Mutating a nanobody against a DUF2147 protein

The target was a DUF2147 domain-containing protein from Dyadobacter, possibly just one domain of it, and the binder was a 121-residue nanobody. All structures and binding effects described here came from computation, and none was measured in a lab.

Target sequence: MSFMSAESQIIVADKIVGEWINEEKDTRIEIYKSGEEYFGRLLWAEDLFEADGKTSRKDIHNSNEKLRGRNLLHVNLLNNFVFSEDIWDNGKMYDPKSGKTYSCLIKLRKEKMEVRSYVGIPLLGRSTYWDRVP

Starting nanobody: QVQLQESGGGLVQPGGSLRLSCAASGRISSSYIMSWFRQAPGKEREFVAVANWDTGETFYADSVQGRFTVSRDDAKNTVYLQMNSLKPEDTAVYYCAIGLFRGWAPIGMYWGQGTQVTVSA

Predicted starting complex, target first:
């Protein structure tokens, strides 16, 4: 039997849920599902905390002044991805260093998560690769 | 800042060839995306070709696949579009663009001024 059911596609879609670390080993995120959409929140980054090691740095570059006081810890970096076929698409990536948001898609490559941020069309983008954290 | 200047456009007969150049001024990292777009009169700017120099991957619009080739000369800070077997439908202003990234975040997209290509008998 070679046909895939809708339930099998949902099982594949949920495979990105969990904790991931980038190849540079300086950022750790948690992918989670909310409704039918997928999100990624910041769990740790090399420069996430103030010198005391406990106080999260703030989202000071956010274009919305009302959000600049929020902690970067647990801020959503990946937003509103919808799984279709073999791609998590329609998503956005928020970059706290610039305060800007970019179009983004996700693919699962064997055991690595490919996160591709782009301008306009996906071909005008760059992929980063993330390893699952056990 | 990166500034781009295209050159090599002109008038050519159907079946002919042209090589477009895109010279970049300023420092660019080896980790960038170069692309070519074109815009015919009264039409939207459309994708032609892309090269991801980070991975070496290239991709071409179906309408130019097999006829156009991208390349670069790092010593001259220049990228090229070789256009062969040109057709009247290729008539357009051709633009090069370079995308720079910091990790997963795009940090800039720079466009040239464009160069006219006219394919006519």
């Amino acid at each position: 039997m070679s046909f895939m059911s809708a339930e099998s596609q949902i099982i594949v879609a949920d495979k990105i849920v969990g904790e991931w670390i980038n190849e540079e080993k300086d950022t750790r995120i948690e992918i989670y599902k909310s409704g039918e959409e997928y999100f990624g929140r910041l769990l740790w980054a090399e420069d996430l905390f103030e010198a005391d090691g406990k106080t999260s740095r703030k989202d000071i570059h956010n274009s919305n002044e009302k959000l600049r006081g929020r902690n970067l810890l647990h801020v959503n970096l990946l937003n509103n991805f919808v799984f279709s076929e073999d791609i998590w698409d329609n998503g956005k990536m928020y970059d706290p260093k610039s305060g800007k948001t970019y179009s983004c898609l996700i693919k699962l490559r064997k055991e690595k998560m490919e996160v591709r941020s782009y301008v306009g069309i996906p071909l005008l983008g760059r992929s980063t690769y993330w390893d699952r954290v056990p | 800042q990166v500034q781009l200047q295209e050159s090599g456009g002109g008038l050519v007969q159907p079946g002919g060839s042209l090589r477009l150049s895109c010279a970049a001024s300023g420092r660019i990292s080896s980790s960038y995306i170069m692309s070519w777009f074109r815009q015919a009169p009264g039409k939207e700017r459309e994708f032609v070709a892309v090269a991801n120099w980070d991975t070496g991957e290239t991709f071409y619009a179906d309408s130019v696949q097999g006829r156009f080739t991208v390349s670069r000369d790092d010593a001259k800070n220049t990228v090229y579009l070789q256009m062969n077997s040109l057709k009247p439908e290729d008539t357009a202003v051709y633009y090069c663009a370079i995308g720079l990234f910091r990790g997963w975040a795009p940090i800039g997209m720079y466009w040239g001024q464009g160069t006219q290509v006219t394919v006519s008998a």

Residues are numbered sequentially along each chain, without an antibody scheme. The starting design reached the target mainly through CDR3. Its Trp104 lay among the target's Leu77, Leu78, Met93, Val115, Thr128 and Trp130, while its Pro106 rested against the target's Tyr102, Ser117 and Val119. Binder residues Phe37, Phe47, Phe59 and Met109 covered a greasy stretch formed by the target's Ile121, Leu123 and Leu124. Two salt bridges joined binder Asp54 to target Arg126 and binder Arg102 to target Asp95.

Each round mutated the best design so far, called the template.

Round 1. The Tyr32Phe, Asp54Glu mutant showed enhanced binding in the prediction. Position 32 in CDR1 made no steady contact as either residue. In CDR2, Glu54 kept the salt bridge to the target's Arg126. Its extra methylene may have let the charges meet more comfortably, but the unchanged contacts did not explain the gain. Both mutations entered the template.

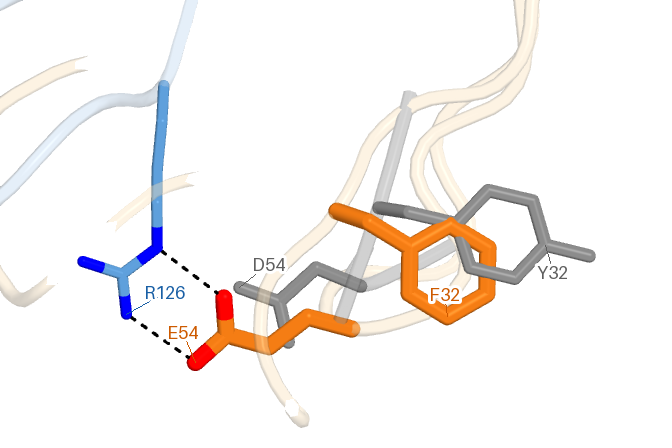
Asp54Glu and Tyr32Phe with the target's Arg126, showing old side chains in gray, new ones in orange and target residues in blue. Here and below, any dashes link polar atoms that lie close in one sampled model; the description keeps to bonds found in a majority of the models.

Round 2. With Phe101Ile and Ile107Phe, both in CDR3, the modelled interaction was badly undermined. Phe101 had lain against the target's Gly125 and Arg126, while Ile107 had no regular partner. The variant could not be placed reliably, so its contacts were unknown. A branched isoleucine may have been a poor substitute for a flat ring over glycine. The template stayed.

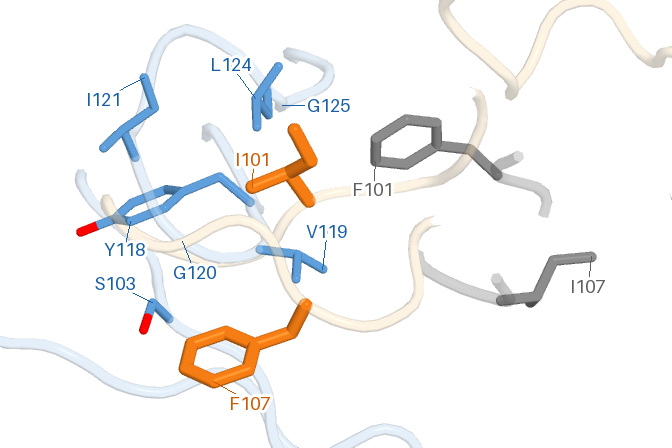
Phe101Ile and Ile107Phe overlaid on the earlier pose, near target residues including Val119, Leu124 and Gly125.

Round 3. The binder bearing Glu57Pro and Pro106Lys was predicted to engage the target far less tightly than the template did. Glu57 in CDR2 had been free of lasting contacts. Pro106 had touched the target's Tyr102, Ser117, Tyr118 and Val119, with a backbone hydrogen bond to Tyr102. No dependable pose emerged, plausibly because a flexible, charged lysine suited this snug site poorly, although the new proline could also have distorted CDR2. Both were dropped.

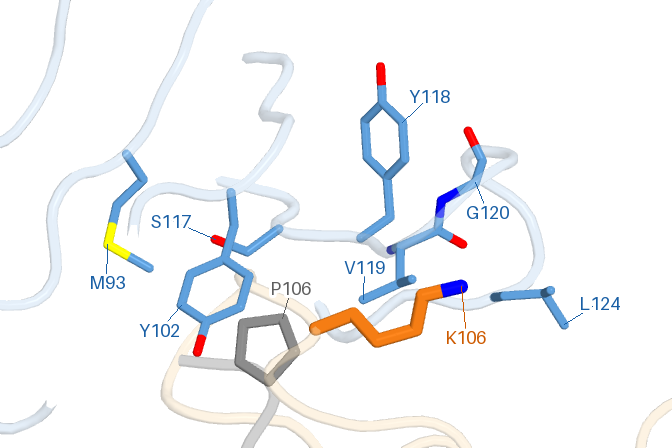
Pro106Lys superimposed on the earlier pose, beside the target's Tyr102, Ser117, Tyr118 and Val119.

Round 4. Adding Ser31Gly, Asn52Ala, Phe59Leu and Ala105Lys was expected to make binding much weaker. In the template, Ser31 met the target's Arg126, Phe59 its Leu123 and Ala105 its Asp95, while Asn52 had no steady partner. Lysine might have paired with Asp95, but it also brought bulk and positive charge near the target's Lys97. With four changes and an uncertain pose, no single cause could be identified, and none was kept.

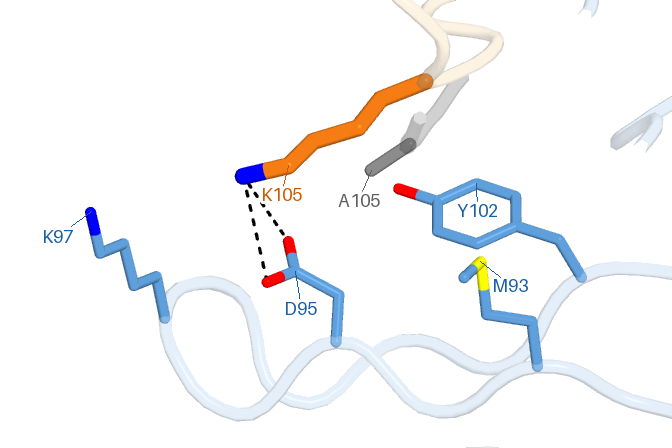
Ala105Lys with the target's Met93, Asp95, Lys97 and Tyr102.

Round 5. For the Phe101Tyr, Trp104Phe mutant, computed binding was greatly diminished. Trp104 had filled a largely hydrophobic pocket and hydrogen-bonded through its backbone to the target's Ser117. Phenylalanine's single ring probably could not span that pocket, and Tyr101 added a hydroxyl to the ring that had covered the target's Gly125 and Arg126. The model found no convincing placement, and the template stood.

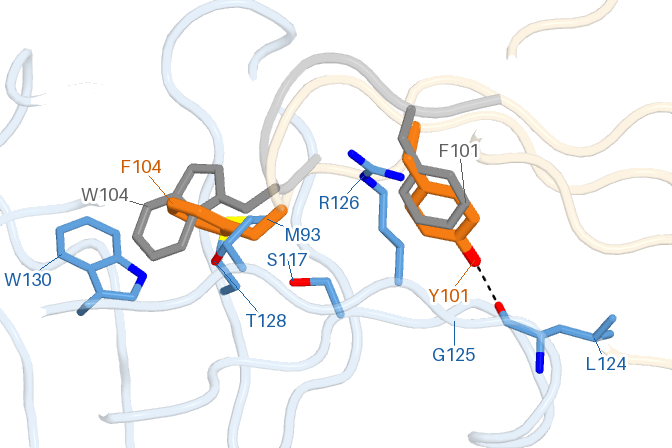
Trp104Phe and Phe101Tyr among target residues including Met93, Gly125, Arg126 and Trp130.

Round 6. Arg102Lys and Gly103Thr severely undermined the predicted interaction. Arg102 had bridged to the target's Asp95 while lying against its like-charged Lys97, and Gly103 had made a backbone hydrogen bond to its Arg126. Lysine preserved the charge but lacked arginine's broad hydrogen-bonding head, and threonine may have resisted a turn that glycine allowed. Without a trustworthy pose, these remained guesses. The pair was discarded.

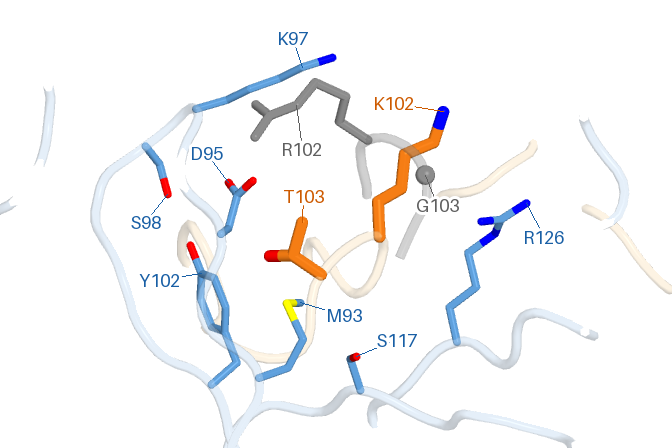
Arg102Lys and Gly103Thr laid onto the earlier pose, near the target's Asp95, Lys97 and Arg126.

Round 7. The binder carrying Ser29Pro, Ile33Thr, Gly99Val and Ile107Val was predicted to hold the target far more tightly than the template did. In CDR1, Ile33 had leaned on the target's Leu124, whereas Thr33 hydrogen-bonded to that residue's backbone. In CDR3, Val99 reached the target's Val119 and Leu124, where glycine had offered nothing steady. The binder's Val50 also joined in around Leu124. Pro29 stayed off the interface, Val107 only grazed the target's Tyr102, and Pro106 lost its hydrogen bond to that tyrosine. Enclosing Leu124 more fully seemed the likeliest benefit, though no mutation was tested alone. All four were carried forward.

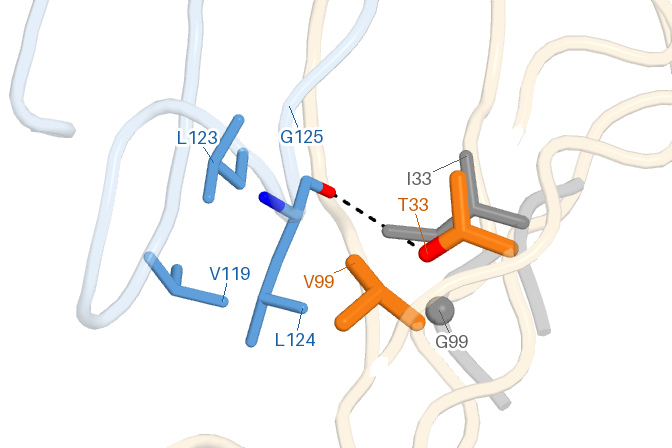
Ile33Thr and Gly99Val with the target's Val119, Leu123, Leu124 and Gly125.

Round 8. Introducing Ser35Thr, Phe59Tyr, Phe101Tyr and Pro106Leu was expected to weaken binding sharply. Ser35 had just brushed the target's Leu124, Phe59 had covered its Leu123, Phe101 its Gly125 and Arg126, and Pro106 its Tyr102, Tyr118 and Val119. Every replacement was larger, and losing proline may also have loosened CDR3, but the pose was too uncertain to tell. The template was unchanged.

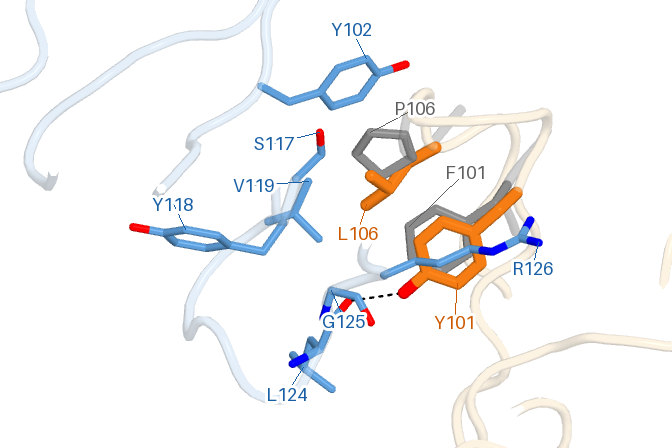
Pro106Leu and Phe101Tyr near target residues including Tyr102, Val119, Gly125 and Arg126.

Round 9. In the Arg102Asp, Trp104Met mutant, predicted binding was much diminished. Asp102 traded the salt bridge with the target's Asp95 for one with its Lys97. Met104 touched the target's Met93, Thr128 and Trp130 but lost Leu77, Leu78, Val115 and the backbone bond to Ser117. Binder Ser31 gained a hydrogen bond to target Arg126, and binder Ala105 met target Tyr102, yet these apparently could not offset an underfilled pocket or the reversed charge. Neither mutation was kept.

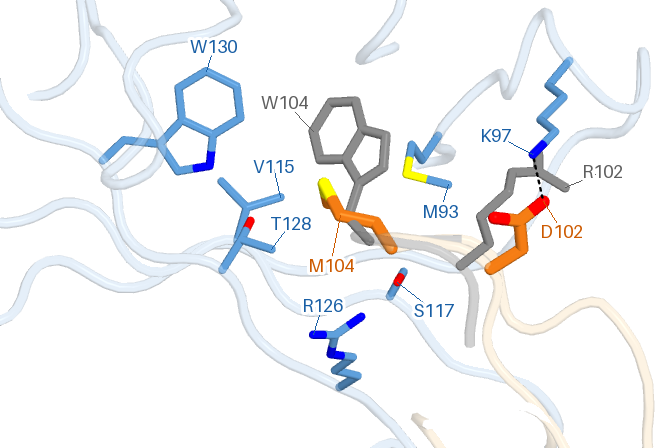
Trp104Met and Arg102Asp with target residues including Met93, Lys97, Thr128 and Trp130.

Round 10. Owing to Phe101Trp and Trp104Tyr, the computed interaction was heavily undermined. Trp101 retained the target's Gly125 and Arg126 and added Ser117. Tyr104 kept the backbone bond to Ser117 but otherwise touched only the target's Met93 and Thr128. Elsewhere, the binder gained contacts with the target's Arg126 and Tyr102 and lost some with its Leu124, Lys97 and Asp95. Extra bulk at 101 seemingly could not replace bulk in the pocket, and the template remained.

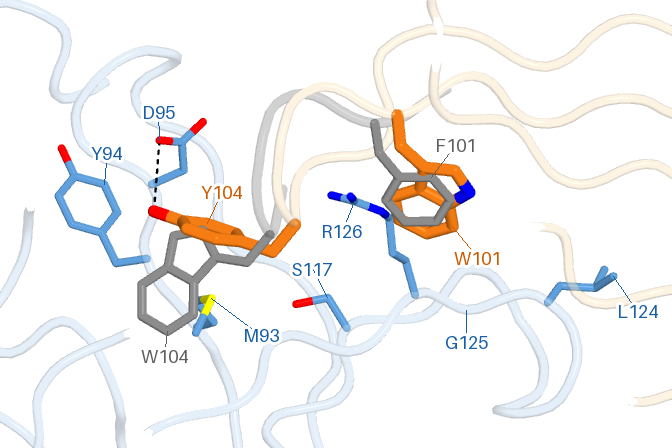
Trp104Tyr and Phe101Trp near the target's Met93, Ser117, Gly125 and Arg126.

Round 11. The binder bearing Ser31Tyr and Thr58Ile was predicted to engage the target more tightly than the template did. Ser31 in CDR1 had scarcely reached the target's Arg126, but Tyr31 settled against it. Aromatic rings pair well with arginine's flat, charged head, which could explain the gain. Position 58 in CDR2 had no steady contact before or after, though an indirect effect was possible. Both joined the template.

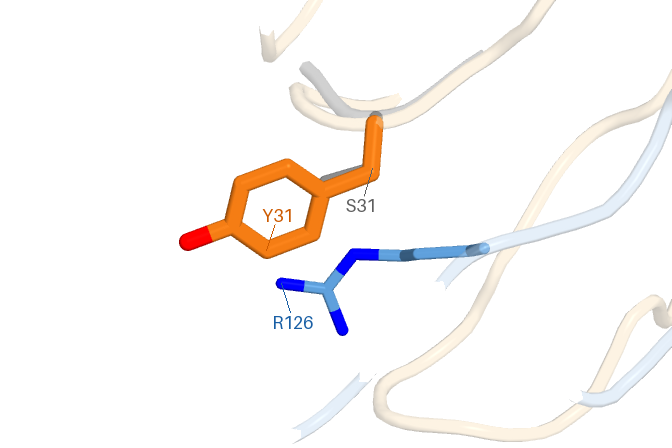
Ser31Tyr beside the target's Arg126.

Round 12. Adding Ser35Tyr and Gly103Val was expected to make binding far weaker. Ser35 had sat at the edge of the target's Leu124, and Gly103 had bonded through its backbone to the target's Arg126. No reliable complex was obtained. As in rounds 6 and 8, larger residues may simply not have fitted at these positions. Both were set aside.

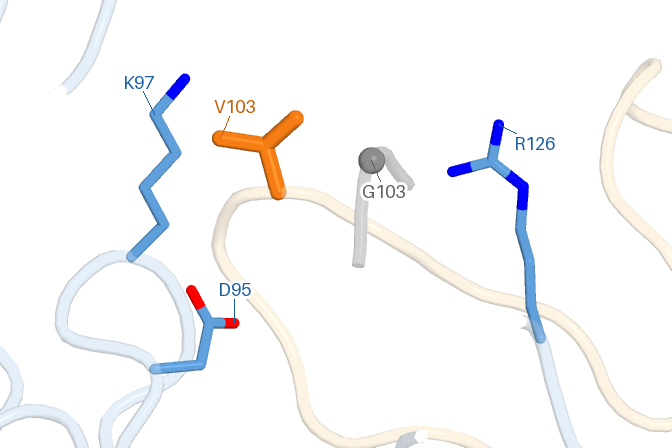
Gly103Val overlaid on the earlier pose, with the target's Asp95, Lys97 and Arg126.

Round 13. The Phe101Leu, Trp104Met mutant had greatly diminished binding in the model. Leu101 still touched the target's Gly125 and Arg126, but Met104 retained only Thr128 and Trp130 in the pocket. The binder also lost Tyr31's contact with target Arg126, Thr33's bond to target Leu124 and Val99's contact with target Val119, suggesting a wider shift. Pro106 regained its bond to target Tyr102, evidently too little to compensate. The template stayed.

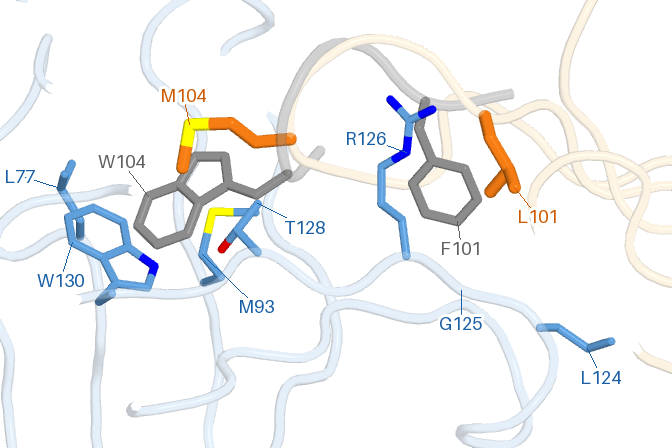
Trp104Met and Phe101Leu among target residues including Gly125, Arg126, Thr128 and Trp130.

Round 14. With Thr33Leu and Phe59Trp, the predicted interaction was essentially undisturbed. Leu33 exchanged the hydrogen bond to the target's Leu124 for nonpolar contact, and Trp59 covered its Leu123 as phenylalanine had. Binder Val99 lost touch with target Val119 and Leu124, and binder Pro106 with target Ser117. The larger side chains may have made up for these losses, so the Thr33 bond did not appear essential. With no clear gain, the template was retained.

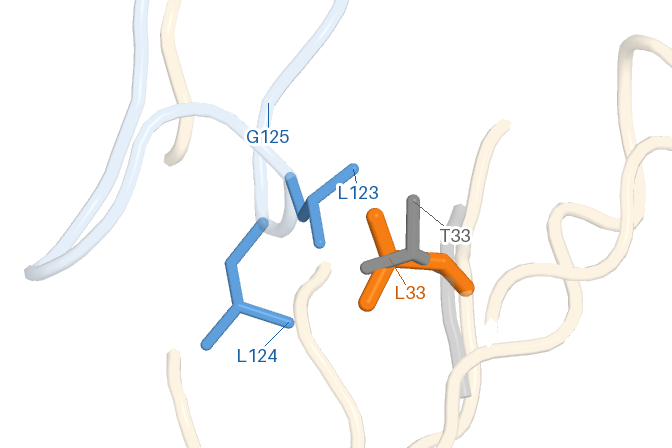
Thr33Leu with the target's Leu123, Leu124 and Gly125.

Round 15. The binder carrying Ala105Pro and Met109Arg was predicted to bind far less tightly than the template did. Ala105 had nestled against the target's Asp95 and Tyr102, and Met109 against its Val119. Proline may have strained CDR3, and arginine put a charge beside a hydrophobic surface, but the variant's position was too doubtful to confirm either idea. Neither was adopted.

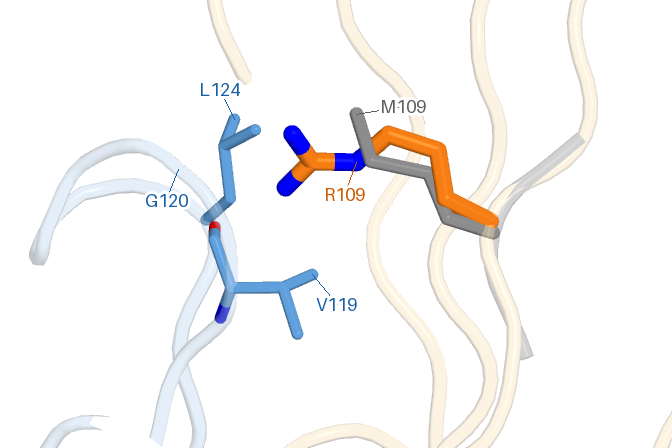
Met109Arg superimposed on the earlier pose, near the target's Val119, Gly120 and Leu124.

Round 16. Introducing Tyr31Gly, Thr33Ser, Trp104Phe and Val107Ile was expected to weaken binding greatly. Gly31 only skimmed the target's Arg126, and Ser33 brushed its Leu124 without the hydrogen bond. Phe104 kept the target's Met93, Thr128, Trp130 and the Ser117 bond but missed Leu77, Leu78 and Val115, while position 107 remained marginal. Binder Pro106 recovered its bond to target Tyr102, and binder Val99 lost target Leu124. Shrinking three contact residues probably cost too much surface, and the template stood.

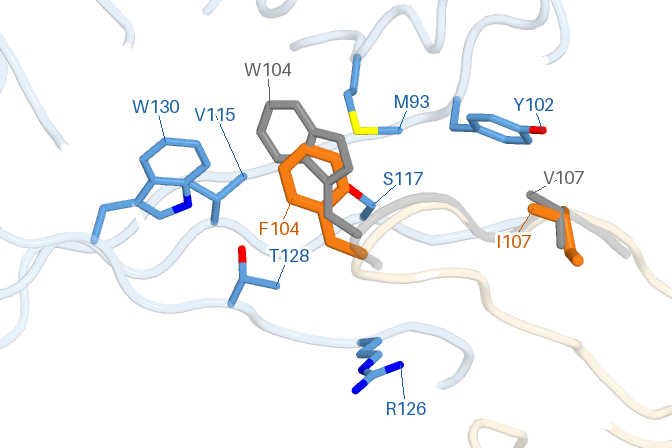
Trp104Phe and Val107Ile with target residues including Met93, Tyr102, Val115 and Trp130.

The best design was the template from round 11, combining Ser29Pro, Ser31Tyr, Tyr32Phe, Ile33Thr, Asp54Glu, Thr58Ile, Gly99Val and Ile107Val. It was predicted to bind far better than the start, with a confidently modelled interface.

Final nanobody: QVQLQESGGGLVQPGGSLRLSCAASGRIPSYFTMSWFRQAPGKEREFVAVANWETGEIFYADSVQGRFTVSRDDAKNTVYLQMNSLKPEDTAVYYCAIVLFRGWAPVGMYWGQGTQVTVSA

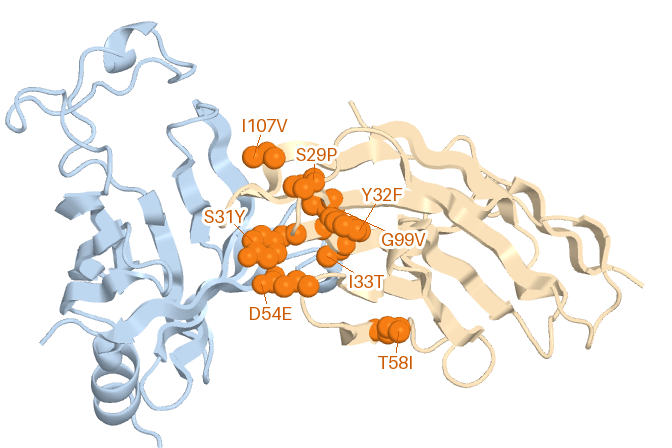
The final complex, with the target in pale blue, the binder in pale orange and side chains that differ from the start as orange spheres.

For this target, the predictions favored tryptophan at binder position 104, filling the pocket from the target's Leu77 and Leu78 to its Trp130. Phenylalanine, tyrosine and methionine reached less of it wherever a pose was available. Around that anchor, they favored the original CDR3 run of Phe101, Arg102, Gly103, Ala105 and Pro106, which supplied a flat ring, a partner for the target's Asp95 and a compact turn. Every variant that altered this run fared much worse, although each carried several mutations.

On the target's hydrophobic stretch from Val119 to Leu124, the models favored nonpolar cover from the binder's Phe37, Phe47, Val50, Val99 and Met109. Position 59 took phenylalanine, with threonine at 33, though tryptophan and leucine were tolerated there as a pair. The target's Arg126 was best served by an acid at binder position 54 and an aromatic ring at 31. The changes to avoid, on these predictions, were shrinking Trp104, enlarging Ser35 or Gly103, replacing Pro106, and putting positive charge at 105, 106 or 109.